User: The target is Elicitor-responsive protein 3 from Oryza sativa subsp. indica.

Target sequence: MVQGTLEVLLVGAKGLENTDYLCNMDPYAVLKCRSQEQKSSVASGKGSDPEWNETFMFSVTHNATELIIKLMDSDSGTDDDFVGEATISLEAIYTEGSIPPTVYNVVKEEEYRGEIKVGLTFTPEDDRDRGLSEEDIGGWKQSS

Starting nanobody, numbered sequentially along the chain: EVQLLESGGGEVQPGGSLRLSCAASGFTFSGYSMSWYRQAPGKQREWVSVIMINGVAFYAESVKGRFTISRDNAKNTLYLQMSSLRAEDTAVYYCAKDDYNGPGPYTYWGQGTLVTVKP

Folding the sequences together gives this model.
């Protein structure tokens, strides 16, 4: 079984649009990997071009095939608005070990809502189970 | 308890170099990403660099090519090698342990070390 730690650097976003509002956004991100969920800080006063430079840690196996990042607009006095989301495939990270900060589209209802910049690293656990099926240890991790 | 102690700050001429150190204790140092932040007078604290658990580093655009973050897990020490220093690099530099919930109330900070680049 291939297990390890996925670390995510959420650099920031550019050109975020929420067509339901005319004023500045206070965006934050909700990062989801399988059943795990983490939130960024709210980027107050940054509007459509938030900057976070925050790291997030997820425990993963090859069953985790994507990272979903939902962008929300924090609103005092009402429910937060969904701005859009980016979907990041994790297949390459298990073999590459790191992916430099890369731009991904943020979309809502198949319409472009801006972009985010995200870096990824994967750190495998040193202990590997040798008797697990190939499906459990898939990808780049050694077994024998 | 988590303790972070920065050192190595001082005065330097433009174009000069400094090496900052951060001695860490109270947690398993090798298990966490570590960051440098800085705060110039009258400005908000800004991110400078992070080094991940596997040693991969990322940098703010304003410091790319001039600063190098590194870590020595055997000594529980984080470093920032600064070169080609400019007046705008004048700031208090902070070592930070991420709590992986963003820079909110759960992020741990050192007391900082002052870097002054004379005009």
């Amino acid at each position: 079984m291939v297990q390890g730690t996925l670390e995510v650097l959420l650099v920031g976003a550019k050109g975020l649009e929420n067509t339901d509002y005319l004023c500045n956004m206070d965006p934050y991100a909700v990062l989801k990997c399988r059943s795990q969920e983490q939130k960024s800080s709210v980027a107050s006063g940054k509007g459509s071009d938030p900057e976070w430079n925050e790291t997030f840690m997820f425990s993963v196996t090859h069953n985790a095939t994507e990272l979903i990042i939902k962008l929300m607009d924090s609103d005092s006095g009402t429910d937060d608005d969904f701005v859009g989301e980016a979907t990041i495939s994790l297949e390459a990270i298990y073999t590459e070990g790191s992916i430099p900060p890369t731009v991904y589209n943020v979309v809502k209802e198949e319409e472009y809502r801006g972009e985010i910049k995200v870096g990824l690293t994967f750190t495998p656990e040193d202990d590997r189970d040798r008797g697990l099926s190939e499906e459990d240890i898939g990808g780049w991790k050694q077994s024998s | 308890e988590v303790q972070l102690l920065e050192s190595g700050g001082g005065e330097v001429q433009p174009g000069g170099s400094l090496r900052l150190s951060c001695a860490a204790s109270g947690f398993t140092f090798s298990g966490y990403s570590m960051s440098w932040y800085r705060q110039a007078p009258g400005k908000q604290r800004e991110w400078v660099s992070v080094i991940m658990i596997n040693g991969v580093a990322f940098y703010a655009e304003s410091v790319k090519g001039r600063f190098t973050i590194s870590r020595d897990n055997a000594k529980n020490t984080l470093y920032l090698q600064m070169s080609s220093l400019r007046a705008e690099d004048t700031a208090v530099y902070y070592c930070a342990k991420d709590d992986y919930n963003g820079p909110g109330p759960y992020t741990y900070w050192g007391q900082g070390t002052l870097v002054t680049v004379k005009p």

Model: All structures and binding effects described here come from computational prediction, not laboratory measurement.

User: What happens if the binder takes methionine 52 to phenylalanine, valine 56 to isoleucine and phenylalanine 58 to tryptophan in CDR2, plus asparagine 101 to serine in CDR3?

Model: Predicted affinity is about the same, so the starting sequence remains the working design. The larger Trp58 trades target Thr121 for Pro100, Gly119 and Leu120. However, the pose shifts, position 52 loses target Leu9 and Thr55, and binder Tyr100 loses its hydrogen bond to target Glu7. Gains and losses may cancel.

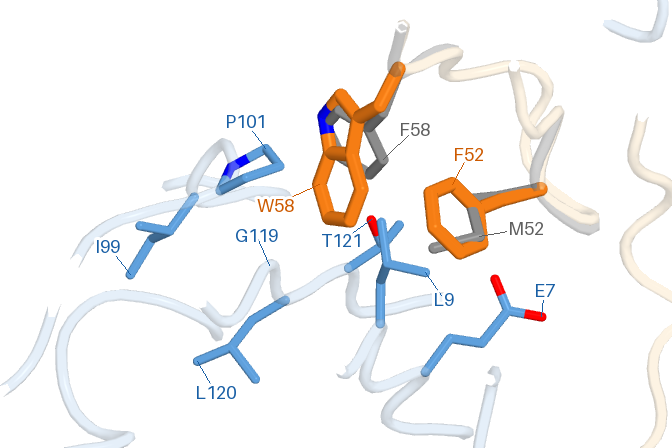
Phenylalanine 58 to tryptophan and methionine 52 to phenylalanine, with old side chains gray, new ones orange and target residues, including Glu7, Leu9 and Pro101, blue. Only one of the repeated predictions is pictured each time, with dashes for its possible hydrogen bonds; the description keeps to bonds found in a majority of the models.

User: What about serine 33 to alanine, methionine 52 to phenylalanine, phenylalanine 58 to tryptophan and proline 103 to threonine?

Model: This set is predicted to impair binding severely. Alanine cannot make the hydrogen bond from CDR1's Ser33 to target Glu7, and CDR3 gives up the proline resting on target Ser41. No reliable pose emerges, so the new contacts are unknown.

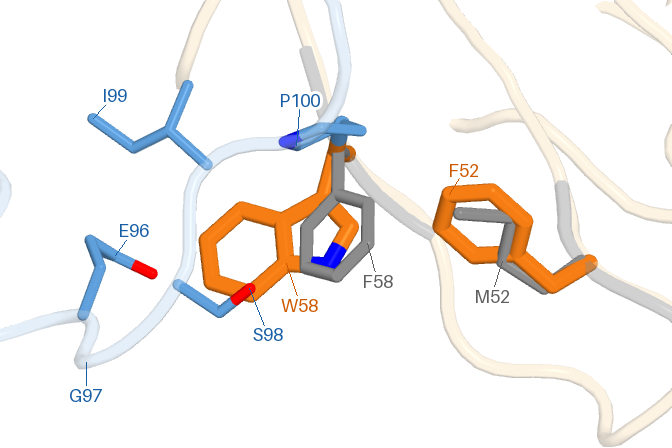
Phenylalanine 58 to tryptophan and methionine 52 to phenylalanine, with target Glu96 through Pro100.

User: And methionine 52 to phenylalanine alone?

Model: Predicted affinity is far lower. The flexible methionine lies against target Glu7, Leu9, Thr55 and Thr121, whereas the variant cannot be placed with confidence. A rigid ring may fit poorly with the rest of the binder as it stands.

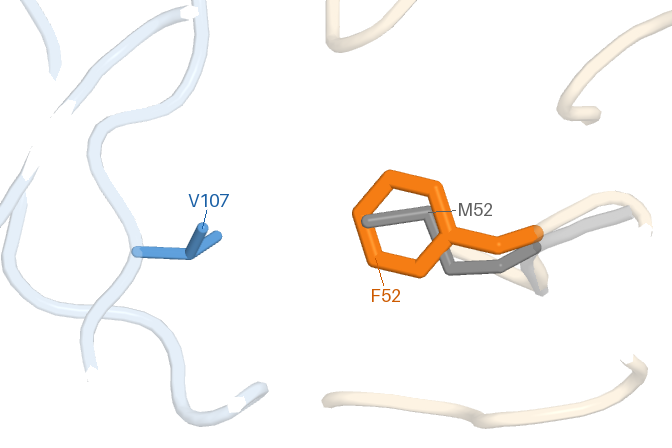
Methionine 52 to phenylalanine, overlaid in the new pose with target Val107.

User: How does isoleucine 53 to leucine, also in CDR2, fare?

Model: It is predicted to impair binding greatly. Ile53 presses against target Glu7 and hydrogen-bonds to it through the backbone. Leucine is similarly hydrophobic but branches farther out, so shape may matter here, though there is no dependable pose to show how.

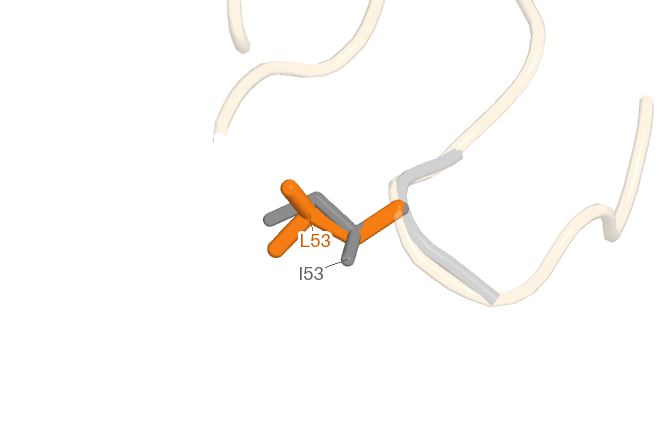
Isoleucine 53 to leucine, with no target residue close enough to draw.

User: Suppose the step is methionine 52 to tyrosine, valine 56 to threonine, tyrosine 100 to lysine and proline 103 to lysine.

Model: Predicted affinity is much lower, and the start remains the working design. All four original residues touch the target, notably Tyr100, which bonds to target Glu7 and covers Thr55, Phe56 and Met57. Losing that ring could be costly, but the complex is uncertain and no substitution is isolated.

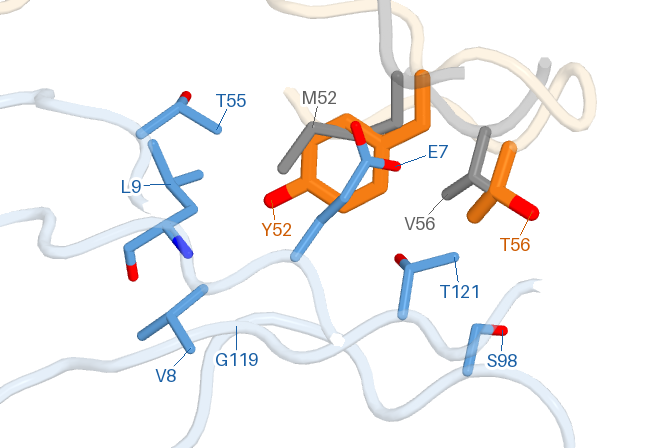
Methionine 52 to tyrosine and valine 56 to threonine, near target Glu7, Leu9, Ser98 and Thr121.

User: What comes of phenylalanine 58 to tryptophan, aspartate 98 to asparagine, asparagine 101 to serine and proline 105 to serine?

Model: Together they are predicted to improve binding greatly, and all four enter the working design. Trp58 keeps target Leu9 and Pro101, leaves Thr121 and adds Pro100, Gly119 and Leu120, a largely nonpolar patch that plausibly suits the broad indole ring. In CDR3, neither serine makes lasting contact, and the hydrogen bonds from position 98 to target Thr55 and from Tyr100 to target Glu7 disappear. Tryptophan is the visible gain, but it made the same contacts in the first step without net benefit, so the credit belongs to the combination.

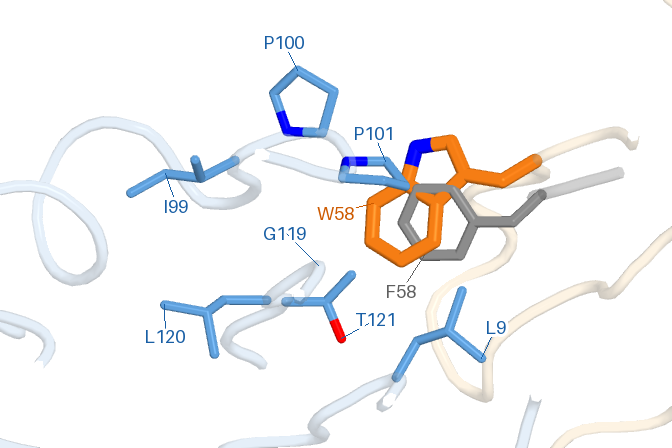
Phenylalanine 58 to tryptophan, beside target Leu9, Pro100, Pro101, Gly119 and Leu120.

User: What about methionine 52 to phenylalanine, serine 101 to glycine, proline 103 to glycine and tyrosine 106 to glutamate?

Model: Predicted affinity is essentially unchanged, so none is kept. Phe52 now touches the same target residues as methionine: Glu7, Thr55 and Thr121. The backbones of Gly101 and Gly103 bond to target Gln38 and Lys39 respectively, while Glu106 makes no stable contact. Added loop flexibility might offset the new bonds.

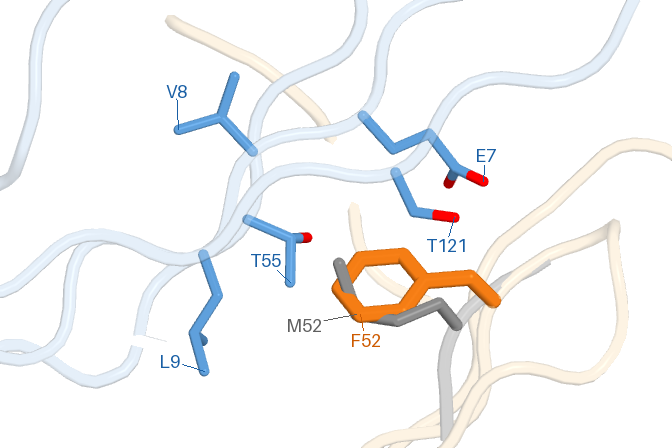
Methionine 52 to phenylalanine, among target Glu7, Leu9, Thr55 and Thr121.

User: And isoleucine 53 to leucine, with tryptophan 58 to phenylalanine, asparagine 98 to aspartate and serine 101 to asparagine?

Model: This step is predicted to impair binding heavily. In a shifted pose, Leu53 keeps the backbone bond to target Glu7 but loses Met57, and Phe58 no longer reaches target Gly119 or Leu120. Binder Asp98 and Tyr100 regain their hydrogen bonds, which suggests that those bonds cannot make up for the lost packing.

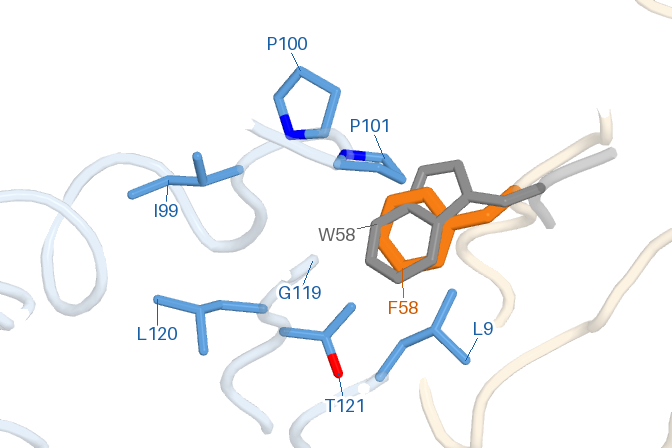
Tryptophan 58 to phenylalanine, with target Leu9, Pro101, Gly119 and Thr121.

User: What does glycine 102 to serine do?

Model: It leaves predicted affinity about level and is not adopted. Neither residue at this CDR3 position holds a contact with the target. Contacts appear elsewhere, including binder Tyr32 against target Met57, without evident benefit.

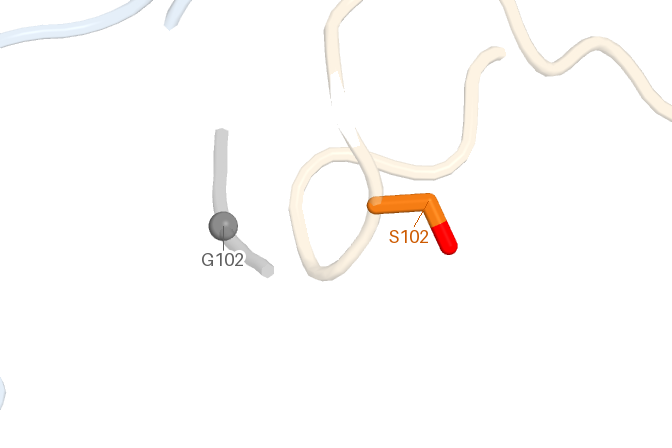
Glycine 102 to serine, with no target residue within drawing range.

User: How about isoleucine 53 to valine, asparagine 54 to valine, asparagine 98 to methionine and serine 101 to phenylalanine?

Model: Predicted affinity is far lower, with no trustworthy binding arrangement. The step shortens Ile53, which touches target Glu7 and Met57, and makes three polar residues hydrophobic, including Asn54 beside target Thr121. Either kind of change could contribute.

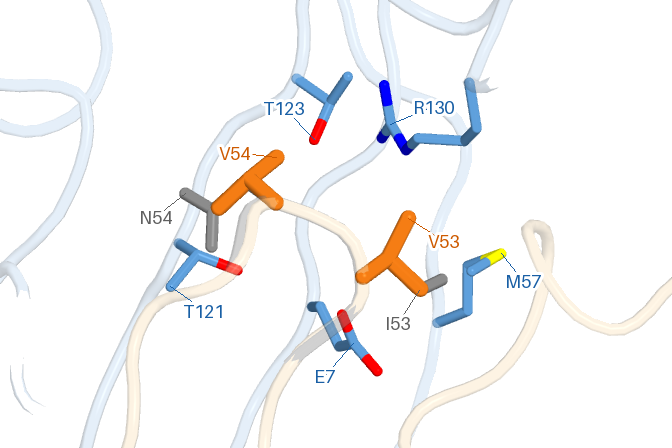
Asparagine 54 to valine and isoleucine 53 to valine, with target Glu7, Met57, Thr121 and Thr123.

User: What follows from glycine 31 to threonine in CDR1?

Model: Predicted affinity is probably lower, so glycine stays. Gly31 grazes target Met57, whereas Thr31 grazes Leu132, and binder framework Arg19 meets target Lys141 and Gln142. The added side chain may disturb the original fit, favoring a pose toward the target's C-terminal end.

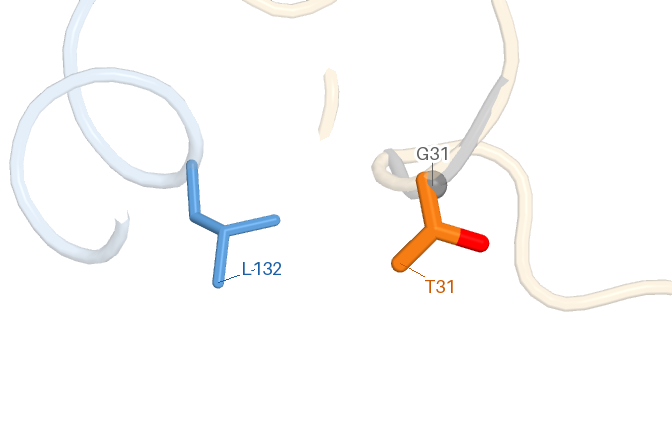
Glycine 31 to threonine, overlaid in the new pose with target Leu132.

User: Suppose the step is methionine 52 to phenylalanine, valine 56 to isoleucine, glycine 102 to serine and proline 103 to threonine.

Model: That is predicted to improve binding, and the working design takes all four. Phe52 retains target Glu7, Thr55 and Thr121, the longer Ile56 settles against target Ser98, and Ser102 and Thr103 brush the target strand around Lys39. As the pose shifts, binder Ile53 gains target Thr5 and Thr123, and binder Asn98 bonds to the backbone of target Thr55. No single substitution can be credited. Phenylalanine 52 was damaging alone in the starting design, so its effect appears to depend on its surroundings.

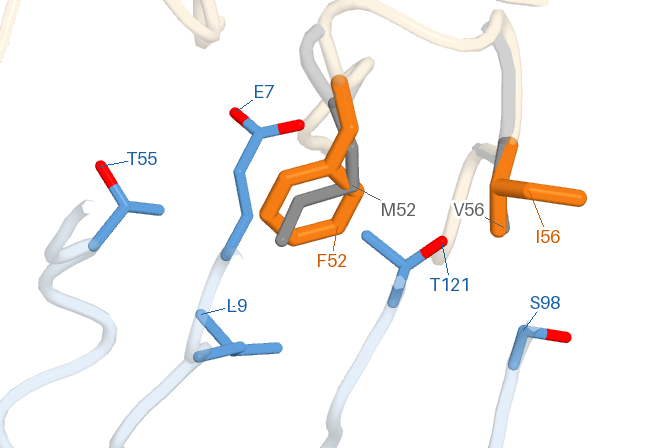
Methionine 52 to phenylalanine and valine 56 to isoleucine, near target Glu7, Thr55, Ser98 and Thr121.

User: And serine 105 to isoleucine in CDR3?

Model: Predicted affinity is lower, so serine stays. In the working design, Ser105 now pairs backbone to backbone with target Lys39, touches Ser40 and hydrogen-bonds to Glu54. Isoleucine lies against target Glu54 and Phe56 with neither bond, and the pose moves. A small polar side chain seems better suited beside that carboxylate.

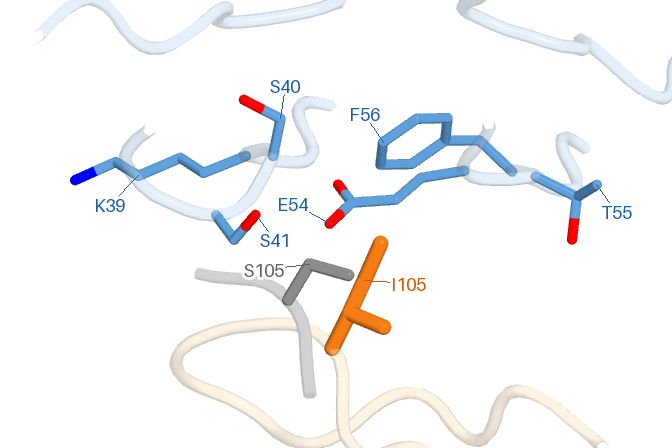
Serine 105 to isoleucine, with target Lys39, Ser40, Glu54 and Phe56.

User: What about serine 33 to alanine, isoleucine 56 to threonine, threonine 103 to glycine and tyrosine 106 to lysine?

Model: No appreciable change in binding is predicted, and the working design stands. Ala33 touches target Thr55 without serine's hydrogen bond, while Thr56 leaves target Ser98 and bonds to Thr121. Gly103 and Lys106 have no lasting contacts. The shifted pose seems to exchange interactions of similar value.

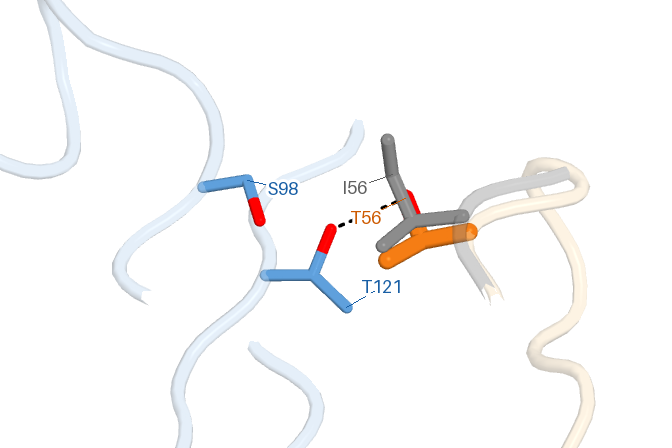
Isoleucine 56 to threonine, beside target Ser98 and Thr121.

User: How does serine 101 to asparagine compare?

Model: Predicted affinity is much the same, and serine is retained. Both residues form a backbone-to-backbone hydrogen bond with target Lys39, which may explain why the side chain matters little in this swap.

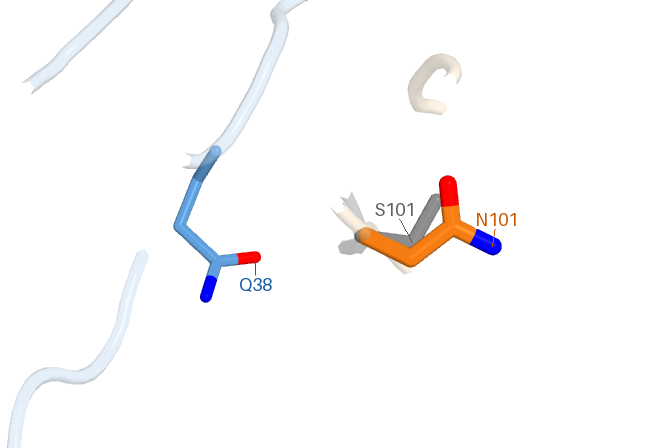
Serine 101 to asparagine, next to target Gln38.

User: What happens with phenylalanine 52 to arginine, tyrosine 100 to asparagine, serine 102 to leucine and threonine 103 to glutamine?

Model: They are predicted to impair binding severely. Two aromatic rings go at once: Phe52 from target Glu7, Thr55 and Thr121, and Tyr100 from target Gln38, Phe56 and Met57. Lost packing is a plausible cause, although no credible pose is available to confirm it.

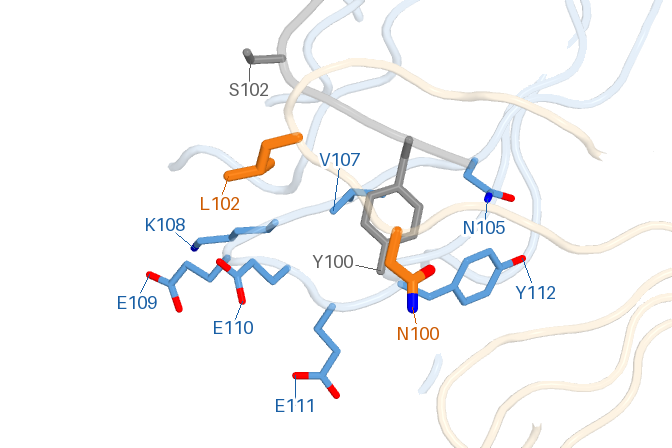
Tyrosine 100 to asparagine and serine 102 to leucine, with target Asn105 and Val107 through Tyr112.

User: And serine 33 to alanine by itself?

Model: Predicted affinity is slightly higher, so alanine joins the working design. It gives up the hydrogen bond to target Thr55 but stays against that residue, and binder Ile53 gains target Met57. The hydroxyl's bond may not repay the cost of shedding water, or the smaller side chain may allow a closer fit.

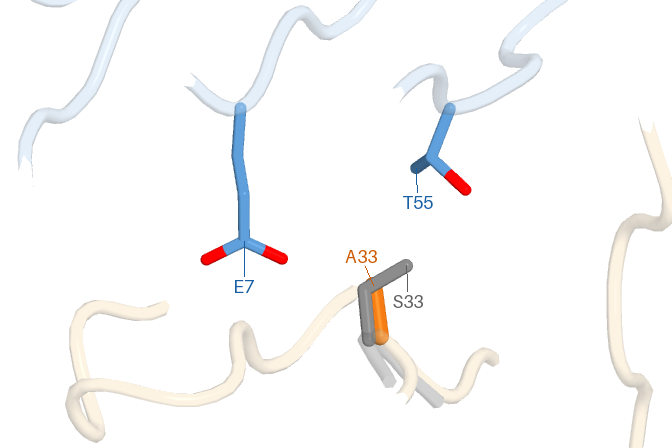
Serine 33 to alanine, beside target Glu7 and Thr55.

User: What about glycine 31 to isoleucine, isoleucine 53 to asparagine, serine 102 to glutamine and serine 105 to aspartate?

Model: Predicted affinity is far lower, and none is carried forward. The step removes Ile53's hydrophobic surface from target Thr5, Glu7 and Met57, and puts a negative charge where Ser105 bonds to target Glu54. Poorer packing and repulsion are both possible, but the binder's placement is too uncertain to tell.

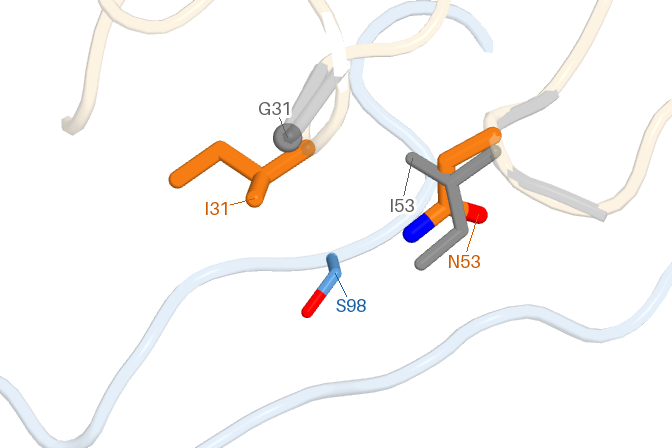
Isoleucine 53 to asparagine and glycine 31 to isoleucine, overlaid in the new pose with target Ser98.

User: Which design ranks highest overall?

Model: It is the working design after serine 33 to alanine: EVQLLESGGGEVQPGGSLRLSCAASGFTFSGYAMSWYRQAPGKQREWVSVIFINGIAWYAESVKGRFTISRDNAKNTLYLQMSSLRAEDTAVYYCAKNDYSSTGSYTYWGQGTLVTVKP

Its predicted affinity is far higher than the start's, and its interface is modelled with confidence. It differs from the start by Ala33, Phe52, Ile56, Trp58, Asn98, Ser101, Ser102, Thr103 and Ser105.

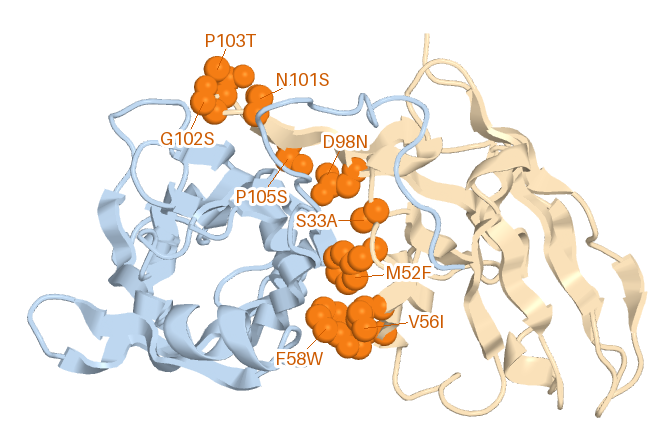
The whole final complex, with the target pale blue, the binder pale orange and side chains that differ from the start as orange spheres.

User: What does this target want from a binder?

Model: The predictions favor hydrophobic CDR2 side chains laid across the target's strands and an adjoining loop. That means a broad aromatic at 58 over target Leu9, Ile99 to Pro101, Gly119 and Leu120, and isoleucine at 53 against target Thr5, Glu7 and Met57. Position 52 covers target Glu7, Thr55 and Thr121 with methionine or, in a suitable background, phenylalanine. Beside them, binder Asn54 bonds to target Thr121 and Thr123.

In CDR3, they favor tyrosine at 100 against target Gln38, Phe56 and Met57, flanked by polar contacts: Asn98 to target Thr55, Ser105 to target Glu54, and the backbones of 101 and 105 to target Lys39. Alanine has a slight edge at binder position 33, and framework Tyr37 and Trp47 meet target Asn53. Binder positions 56, 101 to 103 and 106 tolerate some variation.

The predictions argue against leucine at 53, isoleucine at 105 and probably threonine at 31. Replacing Tyr100 also looks risky, though that evidence comes only from combined substitutions. Extra hydrogen bonds do not reliably raise predicted affinity, and each substitution is best judged together with its neighbors.